Designing a minibinder against a bacterial TlpA family protein disulfide reductase

The site on this bacterial TlpA family protein disulfide reductase poses a mixed chemical problem. A tryptophan and several other hydrophobic side chains lie beside acidic residues, amides and exposed backbone, so a binder has to cover a greasy surface while replacing the hydrogen bonds that nearby polar groups make with water. All structures and binding effects here are computed, not measured in a laboratory.

Target sequence: MRAFLFLTLSLFSGALAALQDSGPAANFTLKSAAGDNVRLSEYRGQVVLINFWASWCGPCRQEMPELEAIHRKYADLGFTVFGVNVEQDRAMADRVLRDIPVSFPILFDDDNRVSELYGVDAMPVTVLVDRGGAIRYLHRGYKPGYEDEYEAQVRTLVKE

Starting binder, 77 residues: DSVEALLELIEYVAERYGLGKSAPEAKKYVKEQFKKYGVKKIKDLSEEQRNEIYDNFNKVGPAFAFYFKMFIRRVLA

Folding the sequences together gives this model.
């Protein structure tokens, strides 16, 4: 029966360049919660963890404190986190951020152009970009414990 | 590319994000809209029709709306 295989292919293979785990990270500029425009290409020389999240995503909320911990630990070694919110309306994202405060930039992809550019097809998606702007690691979803893998990868990239 | 693929997407999203109570309504809506529009394939929906479905999903459960948008992008690529 091809129905299940067709569904799987339709869900994930419809993006011809599915989530990319290598190559140059596509550049973007998004407005942050602080009101600044943040451009990925201006972060060359730093390791960037890009986390696509939404307020309706329980696993996204579960990982945010762990991303904050990693952010705080490695910020002085040339590392930052971009929390890219995918929602059109900021209200629910703002509510989550009041309950789970983070110090890293929260960026708003309210028209989903960056989500589309990156081929985001799950929630959350985490992309690690090295100092040269290349995608090095990609993670779909989150379960408790994944943050240890994130941290090990960040540690590898900041030493380069 | 079919209505069936979209119904399966709804089940996937519902299971993953705990929206099982909303899935029957979302599936019923999709079936009704395709019948109303007179189309059988996702690619045959007009932009206005896709926006109408998106807006309804956003009311029922924003996760459905997000996944619908990403799914449509892949089908039309």
């Amino acid at each position: 029966m091809r129905a299940f295989l067709f569904l799987t292919l339709s869900l994930f293979s419809g993006a011809l360049a599915a989530l990319q785990d290598s190559g140059p990270a596509a550049n973007f500029t998004l407005k942050s919660a602080a009101g600044d425009n943040v451009r990925l290409s201006e972060y060359r020389g730093q390791v960037v963890l890009i986390n696509f999240w939404a307020s309706w995503c329980g696993p996204c909320r579960q990982e945010m404190p762990e991303l904050e911990a990693i952010h705080r630990k490695y910020a002085d070694l040339g590392f930052t986190v971009f929390g890219v919110n995918v929602e059109q309306d900021r209200a629910m994202a703002d509510r989550v951020l009041r309950d789970i405060p983070v110090s890293f930039p929260i960026l708003f992809d309210d028209d989903n152009r960056v989500s589309e550019l990156y081929g985001v097809d799950a929630m959350p998606v985490t992309v690690l970009v090295d100092r040269g702007g290349a995608i090095r690691y990609l993670h779909r979803g989150y379960k408790p414990g994944y943050e240890d893998e994130y941290e090990a990868q960040v540690r590898t990239l900041v030493k380069e | 590319d079919s209505v069936e693929a979209l119904l399966e997407l709804i089940e996937y999203v519902a299971e993953r994000y705990g929206l099982g109570k909303s899935a029957p309504e979302a599936k019923k809506y999709v079936k009704e809209q395709f019948k109303k529009y007179g189309v059988k394939k996702i690619k045959d929906l007009s932009e206005e029709q896709r926006n109408e479905i998106y807006d309804n999903f956003n009311k029922v459960g924003p996760a459905f709306a997000f996944y619908f948008k990403m799914f449509i992008r892949r089908v039309l690529a």

In the starting model, the binder's fourth helix sets Pro62, Ala63, Phe66 and Tyr67 against target Trp56, and makes further contacts through Lys69, Arg73 and Arg74. Binder Arg16 and Tyr17 reach in from the first helix, and Tyr54 from the third. Each step is compared with the parent sequence, the best design so far, and its changes are carried forward only if predicted binding improves.

The first step changes binder alanine 63 to leucine and tyrosine 67 to arginine. Frankly, the prediction looks like a large setback. Both original residues rest against target Trp56, and Tyr67 also touches target Ala122 and hydrogen bonds to the backbone of target Met123. The variant cannot be placed reliably on the target. Crowding by leucine or loss of the aromatic ring could each be responsible.

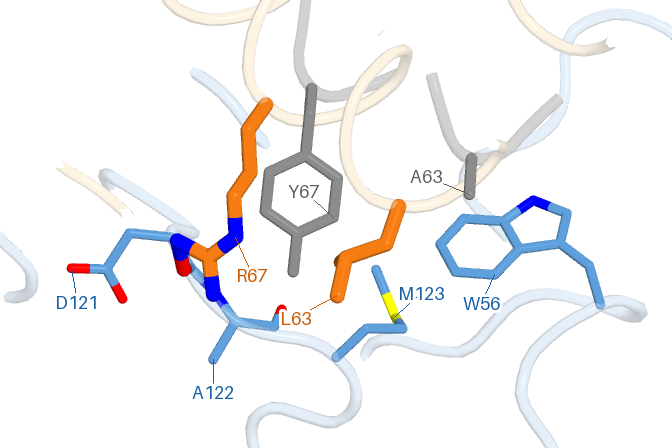
Binder alanine 63 to leucine and tyrosine 67 to arginine near target Trp56, Ala122 and Met123, with old side chains gray, new ones orange and target residues blue. The close-ups each come from a single predicted structure, whose polar contacts are dashed; the text counts only contacts that most of the models share.

With binder arginine 74 changed to methionine, binding is expected to be reduced. Arginine hydrogen bonds to the backbone of target Leu11 and lies against target Leu11, Phe12 and Gly14. Methionine only grazes target Leu7 and Leu11. It is long and flexible but has no side-chain hydrogen bond donor, which suggests that length alone is not enough here.

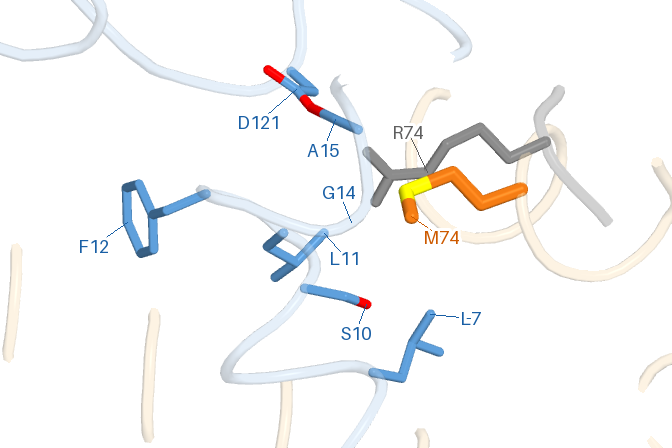
Binder arginine 74 to methionine near target Leu7, Leu11, Phe12 and Gly14.

Predicted binding with binder arginine 73 changed to phenylalanine and arginine 74 to leucine worsens sharply. In the parent sequence, Arg73 lies along target Glu116 and hydrogen bonds to its backbone, while Arg74 holds the backbone of target Leu11. Neither hydrophobic side chain can make such a bond, which may be why no convincing complex emerges.

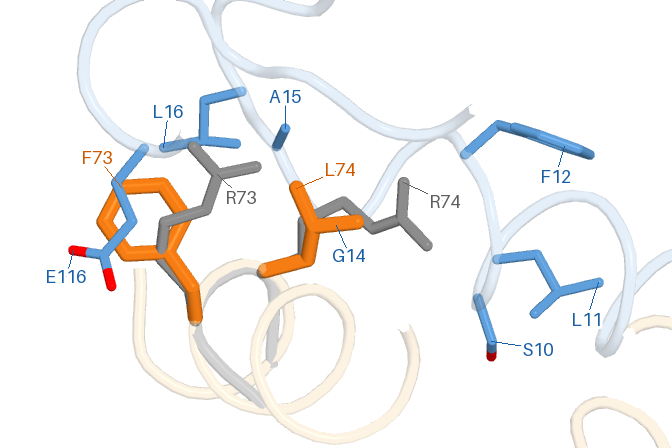
Binder arginine 73 to phenylalanine and arginine 74 to leucine, laid onto the parent's pose near target Leu11, Phe12 and Glu116.

In the binder variant changing valine 60 to lysine, the modelled hold on the target is about as strong as in the parent sequence. Neither residue makes a lasting contact from this third-helix position, so the added charge presumably has little to act on. Valine stays.

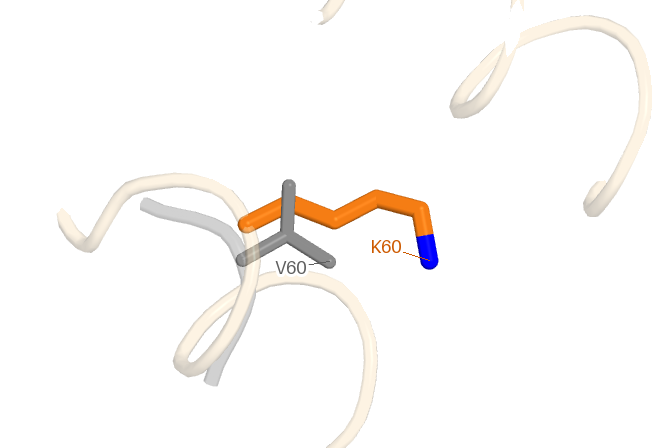
Binder valine 60 to lysine, with no target residue close enough to draw.

The binder mutant changing arginine 74 to isoleucine looks like a step backward in the prediction. Isoleucine still meets target Phe12 but gives up target Leu11 and Gly14. The binder shifts, gaining a salt bridge from Arg16 to target Asp121 and a hydrogen bond from Tyr17 to that residue's backbone. Meanwhile binder Tyr17 leaves target Trp56, and binder Lys69 loses its hydrogen bond to target Asn112. The new polar contacts apparently do not repay these losses.

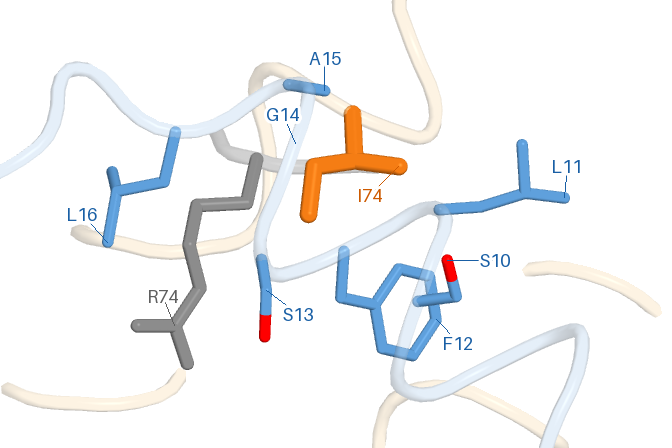
Binder arginine 74 to isoleucine near target Leu11, Phe12 and Gly14.

With binder leucine 9 changed to histidine and alanine 63 to glycine, computed binding is greatly reduced. Ala63 touches target Trp56, whereas Leu9, in the first helix, has no regular target contact. The variant finds no dependable binding position. Glycine removes a contacting methyl group and tends to loosen helices, and histidine might disturb the binder's own packing, but this step cannot separate the two.

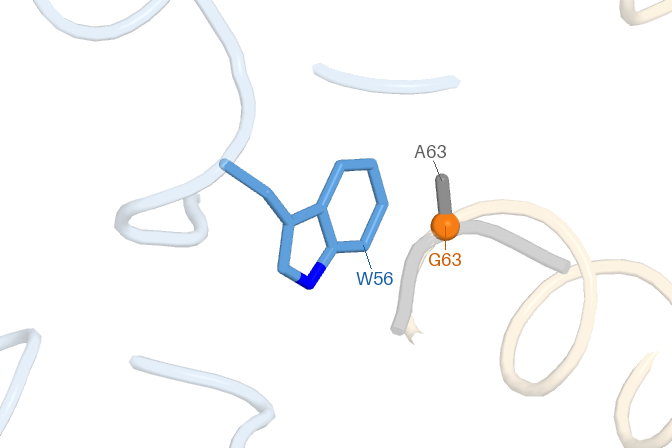
Binder alanine 63 to glycine beside target Trp56.

Binding with binder arginine 16 and methionine 70 both changed to asparagine is predicted to worsen. Arg16 hydrogen bonds to the backbone of target Met123, a contact the shorter asparagine lacks. Met70, in the fourth helix, brushes target Asn112, Ser115, Glu116 and Val120, while its replacement brushes only Val120 and Asp121. The binder moves, and its Lys69 gains a salt bridge to target Glu116 but loses its bond to the target Asp111 backbone and its packing against target Asn112. Either change could account for the decline.

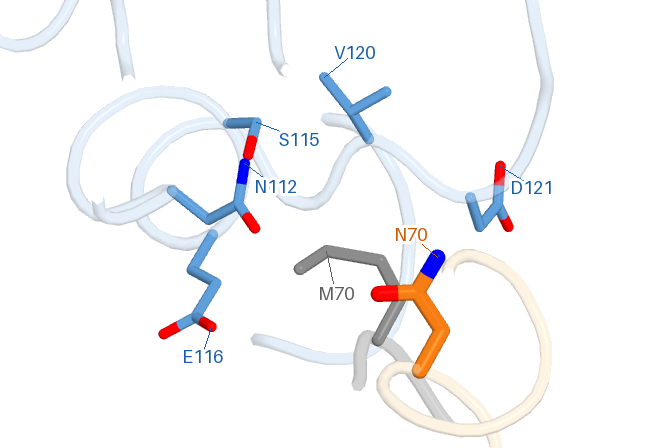
Binder methionine 70 to asparagine near target Asn112, Ser115, Glu116, Val120 and Asp121.

In the binder variant changing phenylalanine 71 to asparagine, predicted binding is about as strong as in the parent sequence. Neither side chain engages the target consistently from this fourth-helix position. The binder does shift, taking its Tyr17 off target Trp56 while its Arg16 and Tyr17 gain polar contacts with target Asp121. The exchange seems roughly even, and phenylalanine stays.

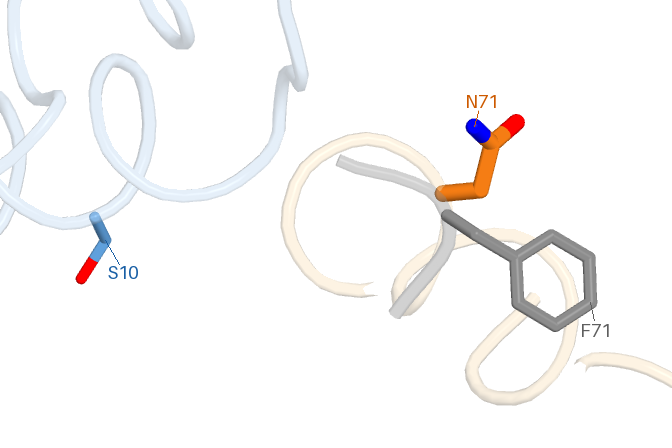
Binder phenylalanine 71 to asparagine near target Ser10.

Changing binder proline 62 to tryptophan and arginine 74 to valine honestly looks like a major loss in the model. Pro62 sits against target Trp56 and Arg74 reaches the segment around target Phe12, but the variant has no trustworthy bound arrangement. Tryptophan may be too bulky for the proline's place, and valine lacks arginine's reach and hydrogen bond donors.

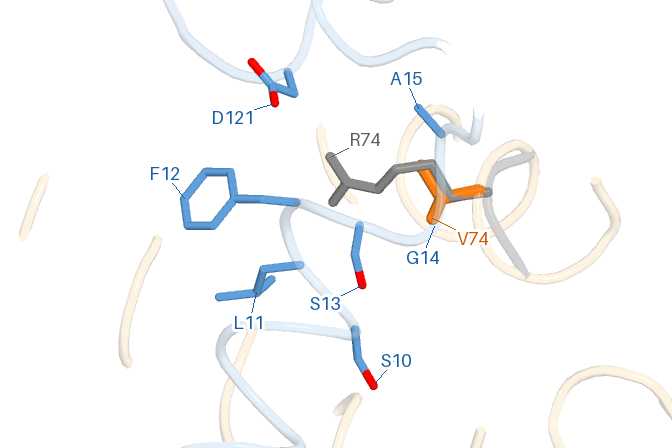
Binder arginine 74 to valine, laid onto the parent's pose near target Leu11, Phe12 and Gly14.

With binder leucine 9 changed to alanine and proline 62 to aspartate, binding is expected to be much reduced. Position 9 still makes no lasting target contact. Aspartate lies against target Trp56 as proline does, but a carboxylate is probably a poor partner for that ring. The binder shifts, and its Tyr17, Arg73 and Arg74 gain hydrogen bonds to target backbone. However, its Tyr17 leaves target Trp56 and its Lys69 loses the bonds to target Asp111 and Asn112. Shrinking binder Leu9 may also weaken the fold.

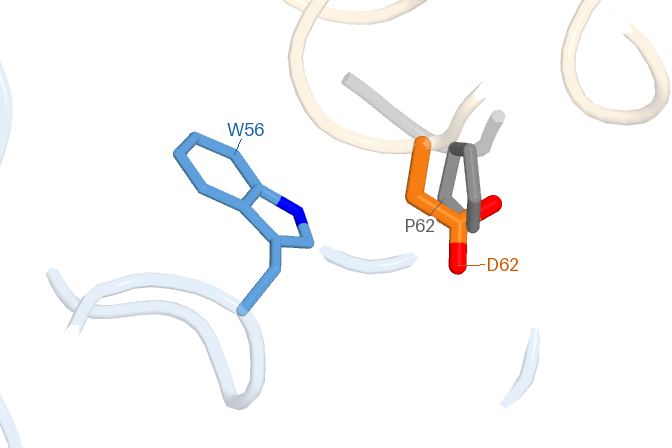
Binder proline 62 to aspartate beside target Trp56.

Computed binding with binder methionine 70 changed to glutamine worsens. Glutamine keeps light contact with target Ser115 and Val120 but not with Asn112 or Glu116, and binder Arg74 picks up contact with target Asp121. Glutamine is close to methionine in size, so this position may prefer a less polar side chain.

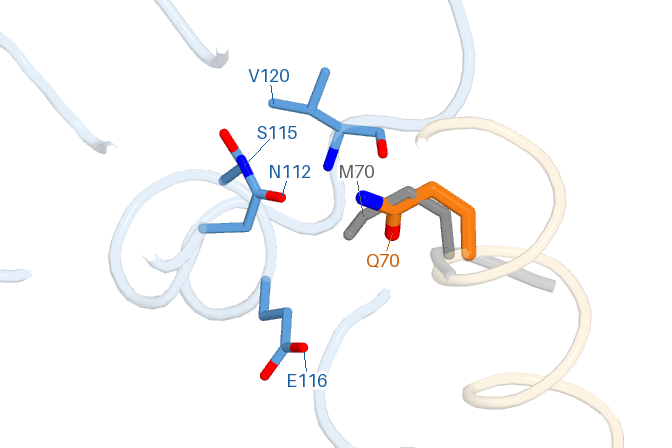
Binder methionine 70 to glutamine near target Asn112, Ser115, Glu116 and Val120.

In the binder variant changing phenylalanine 66 to arginine, the predicted grip on the target is far weaker than in the parent sequence. The phenyl ring nestles among target Trp56, Val86, Val120 and Met123. Arginine would bring a charge into this hydrophobic hollow, a likely reason that the variant cannot be positioned with confidence.

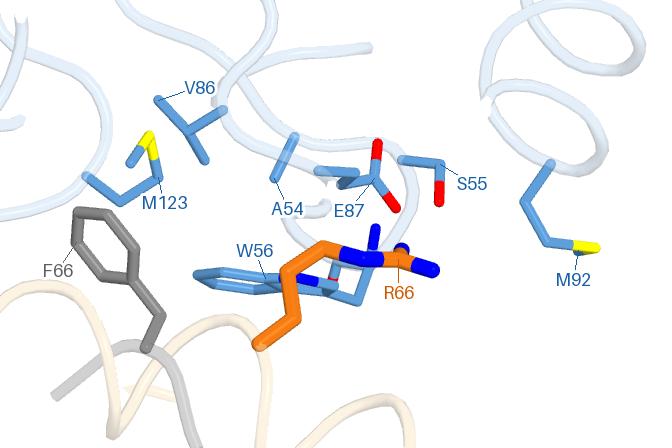
Binder phenylalanine 66 to arginine, laid onto the parent's pose near target Trp56, Val86 and Met123.

The binder mutant changing tyrosine 54 to histidine and alanine 77 to serine looks like a wash in the prediction. Tyrosine hydrogen bonds to target Gln88, which histidine only skims, and the binder's last residue has no persistent contact in either form. That hydrogen bond therefore seems to contribute little. Neither change is kept.

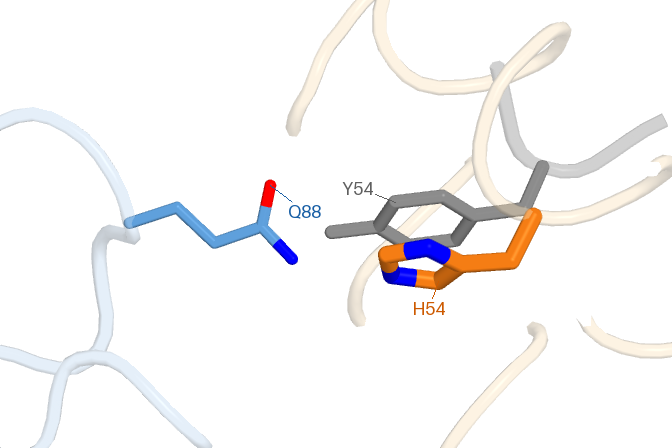
Binder tyrosine 54 to histidine beside target Gln88.

With binder alanine 5 changed to leucine and lysine 69 to arginine, modelled binding is enhanced. Position 5, in the first helix, has no regular target contact before or after. Arginine keeps lysine's hydrogen bonds to target Asn112 and the Asp111 backbone, along with its packing against Asn112, and binder Arg73 now bonds to the same backbone. Arginine's broad guanidinium group may suit this polar loop better, though the leucine could also contribute. Both changes enter the parent sequence.

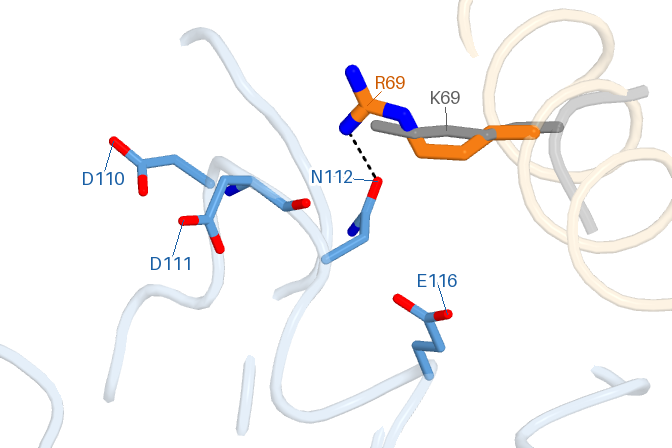
Binder lysine 69 to arginine near target Asp110, Asp111, Asn112 and Glu116.

Predicted binding with binder tyrosine 29 changed to phenylalanine improves. Neither ring makes lasting contact with the target from this second-helix position. Elsewhere, binder Tyr17 regains the bond to the target Met123 backbone seen at the start, and binder Asp55 gains one to target Gln88. Removing the hydroxyl may adjust the binder's internal packing, but no direct contact explains the gain. The change is carried forward.

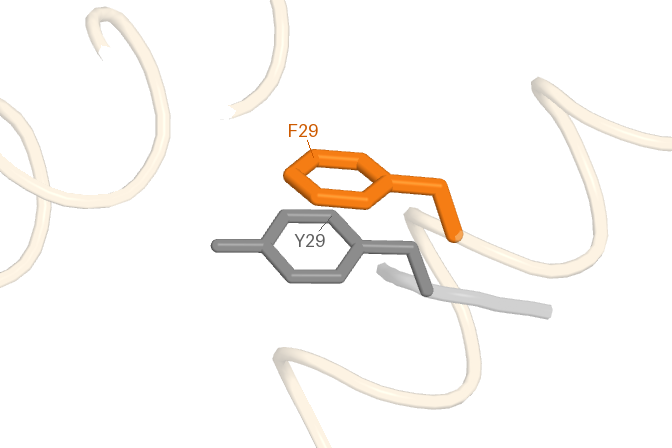
Binder tyrosine 29 to phenylalanine, with no target residue close enough to draw.

In the binder variant changing lysine 41 to asparagine and valine 75 to leucine, computed binding is stronger than in the parent sequence. Position 41 lies in a loop with no consistent target contact. Leucine, in the fourth helix, loses valine's faint touch on target Phe12, and binder Arg74 loses a contact with target Asp121. The contacts do not explain this result. Both changes are kept.

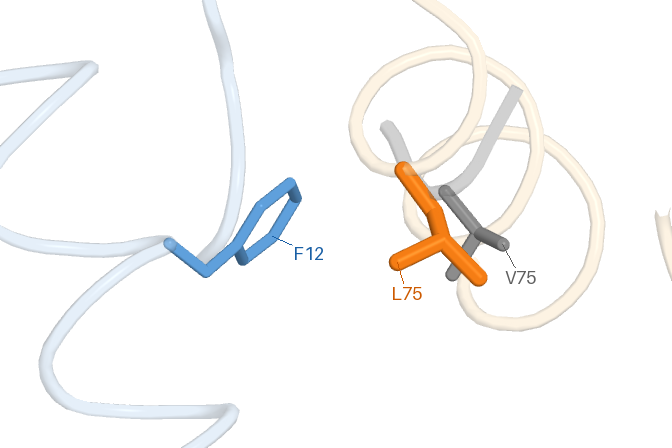
Binder valine 75 to leucine near target Phe12.

Changing binder phenylalanine 66 to arginine and arginine 74 to leucine looks like a long step backward in the prediction. In the parent sequence, Phe66 now contacts target Trp56, Val86, Asn112, Val120 and Met123, and Arg74 leans on target Phe12. No reliable complex is found for the variant. Arginine at position 66 is very damaging alone in the starting design, so it may be sufficient cause here.

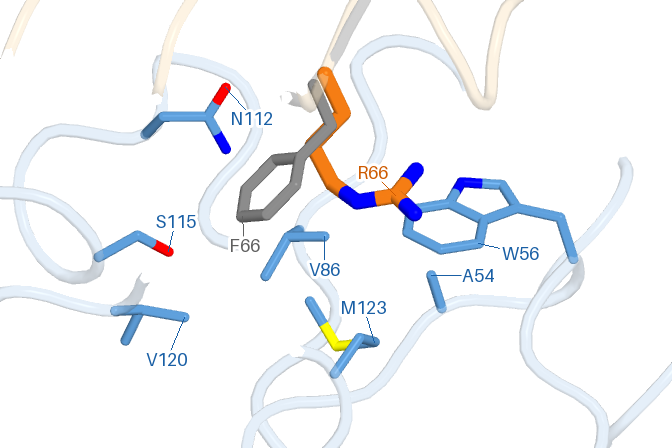
Binder phenylalanine 66 to arginine, laid onto the parent's pose near target Trp56, Val86, Asn112, Val120 and Met123.

The best design overall combines alanine 5 to leucine, tyrosine 29 to phenylalanine, lysine 41 to asparagine, lysine 69 to arginine and valine 75 to leucine. It is predicted to bind far better than the starting design, and its interface is modelled with confidence.

Final binder: DSVELLLELIEYVAERYGLGKSAPEAKKFVKEQFKKYGVKNIKDLSEEQRNEIYDNFNKVGPAFAFYFRMFIRRLLA

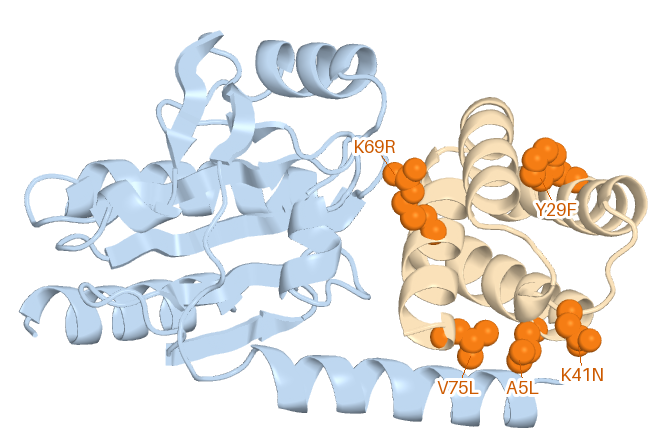
The final complex, with the target pale blue, the binder pale orange and the side chains that differ from the start shown as orange spheres.

The predictions favor a hydrophobic center, with binder Phe66 in the hollow formed by target Trp56, Val86, Val120 and Met123. Compact, nonpolar Pro62 and Ala63 of the binder sit against the tryptophan, while its Tyr17 and Tyr67 both touch that ring and hydrogen bond to the target Met123 backbone. The evidence is firmest for Phe66, since positions 62, 63 and 67 change only in pairs and Tyr17 is never varied. At binder position 70, methionine is favored over glutamine.

Around this center, the predictions favor long, basic side chains. Binder Arg69 and Arg73 hydrogen bond to target Asp111 and Asn112, and Arg73 forms a salt bridge with target Glu116. Binder Arg74 rests on target Phe12 and fares better than methionine or isoleucine, although its bond to target Leu11 is absent from the final model. Binder positions 54, 60, 71 and 77 tolerate the replacements tried, and changes away from the interface can help. The predictions argue against putting charge beside target Trp56, crowding that ring with bulkier residues, or trading the binder's contacting arginines for hydrophobic side chains.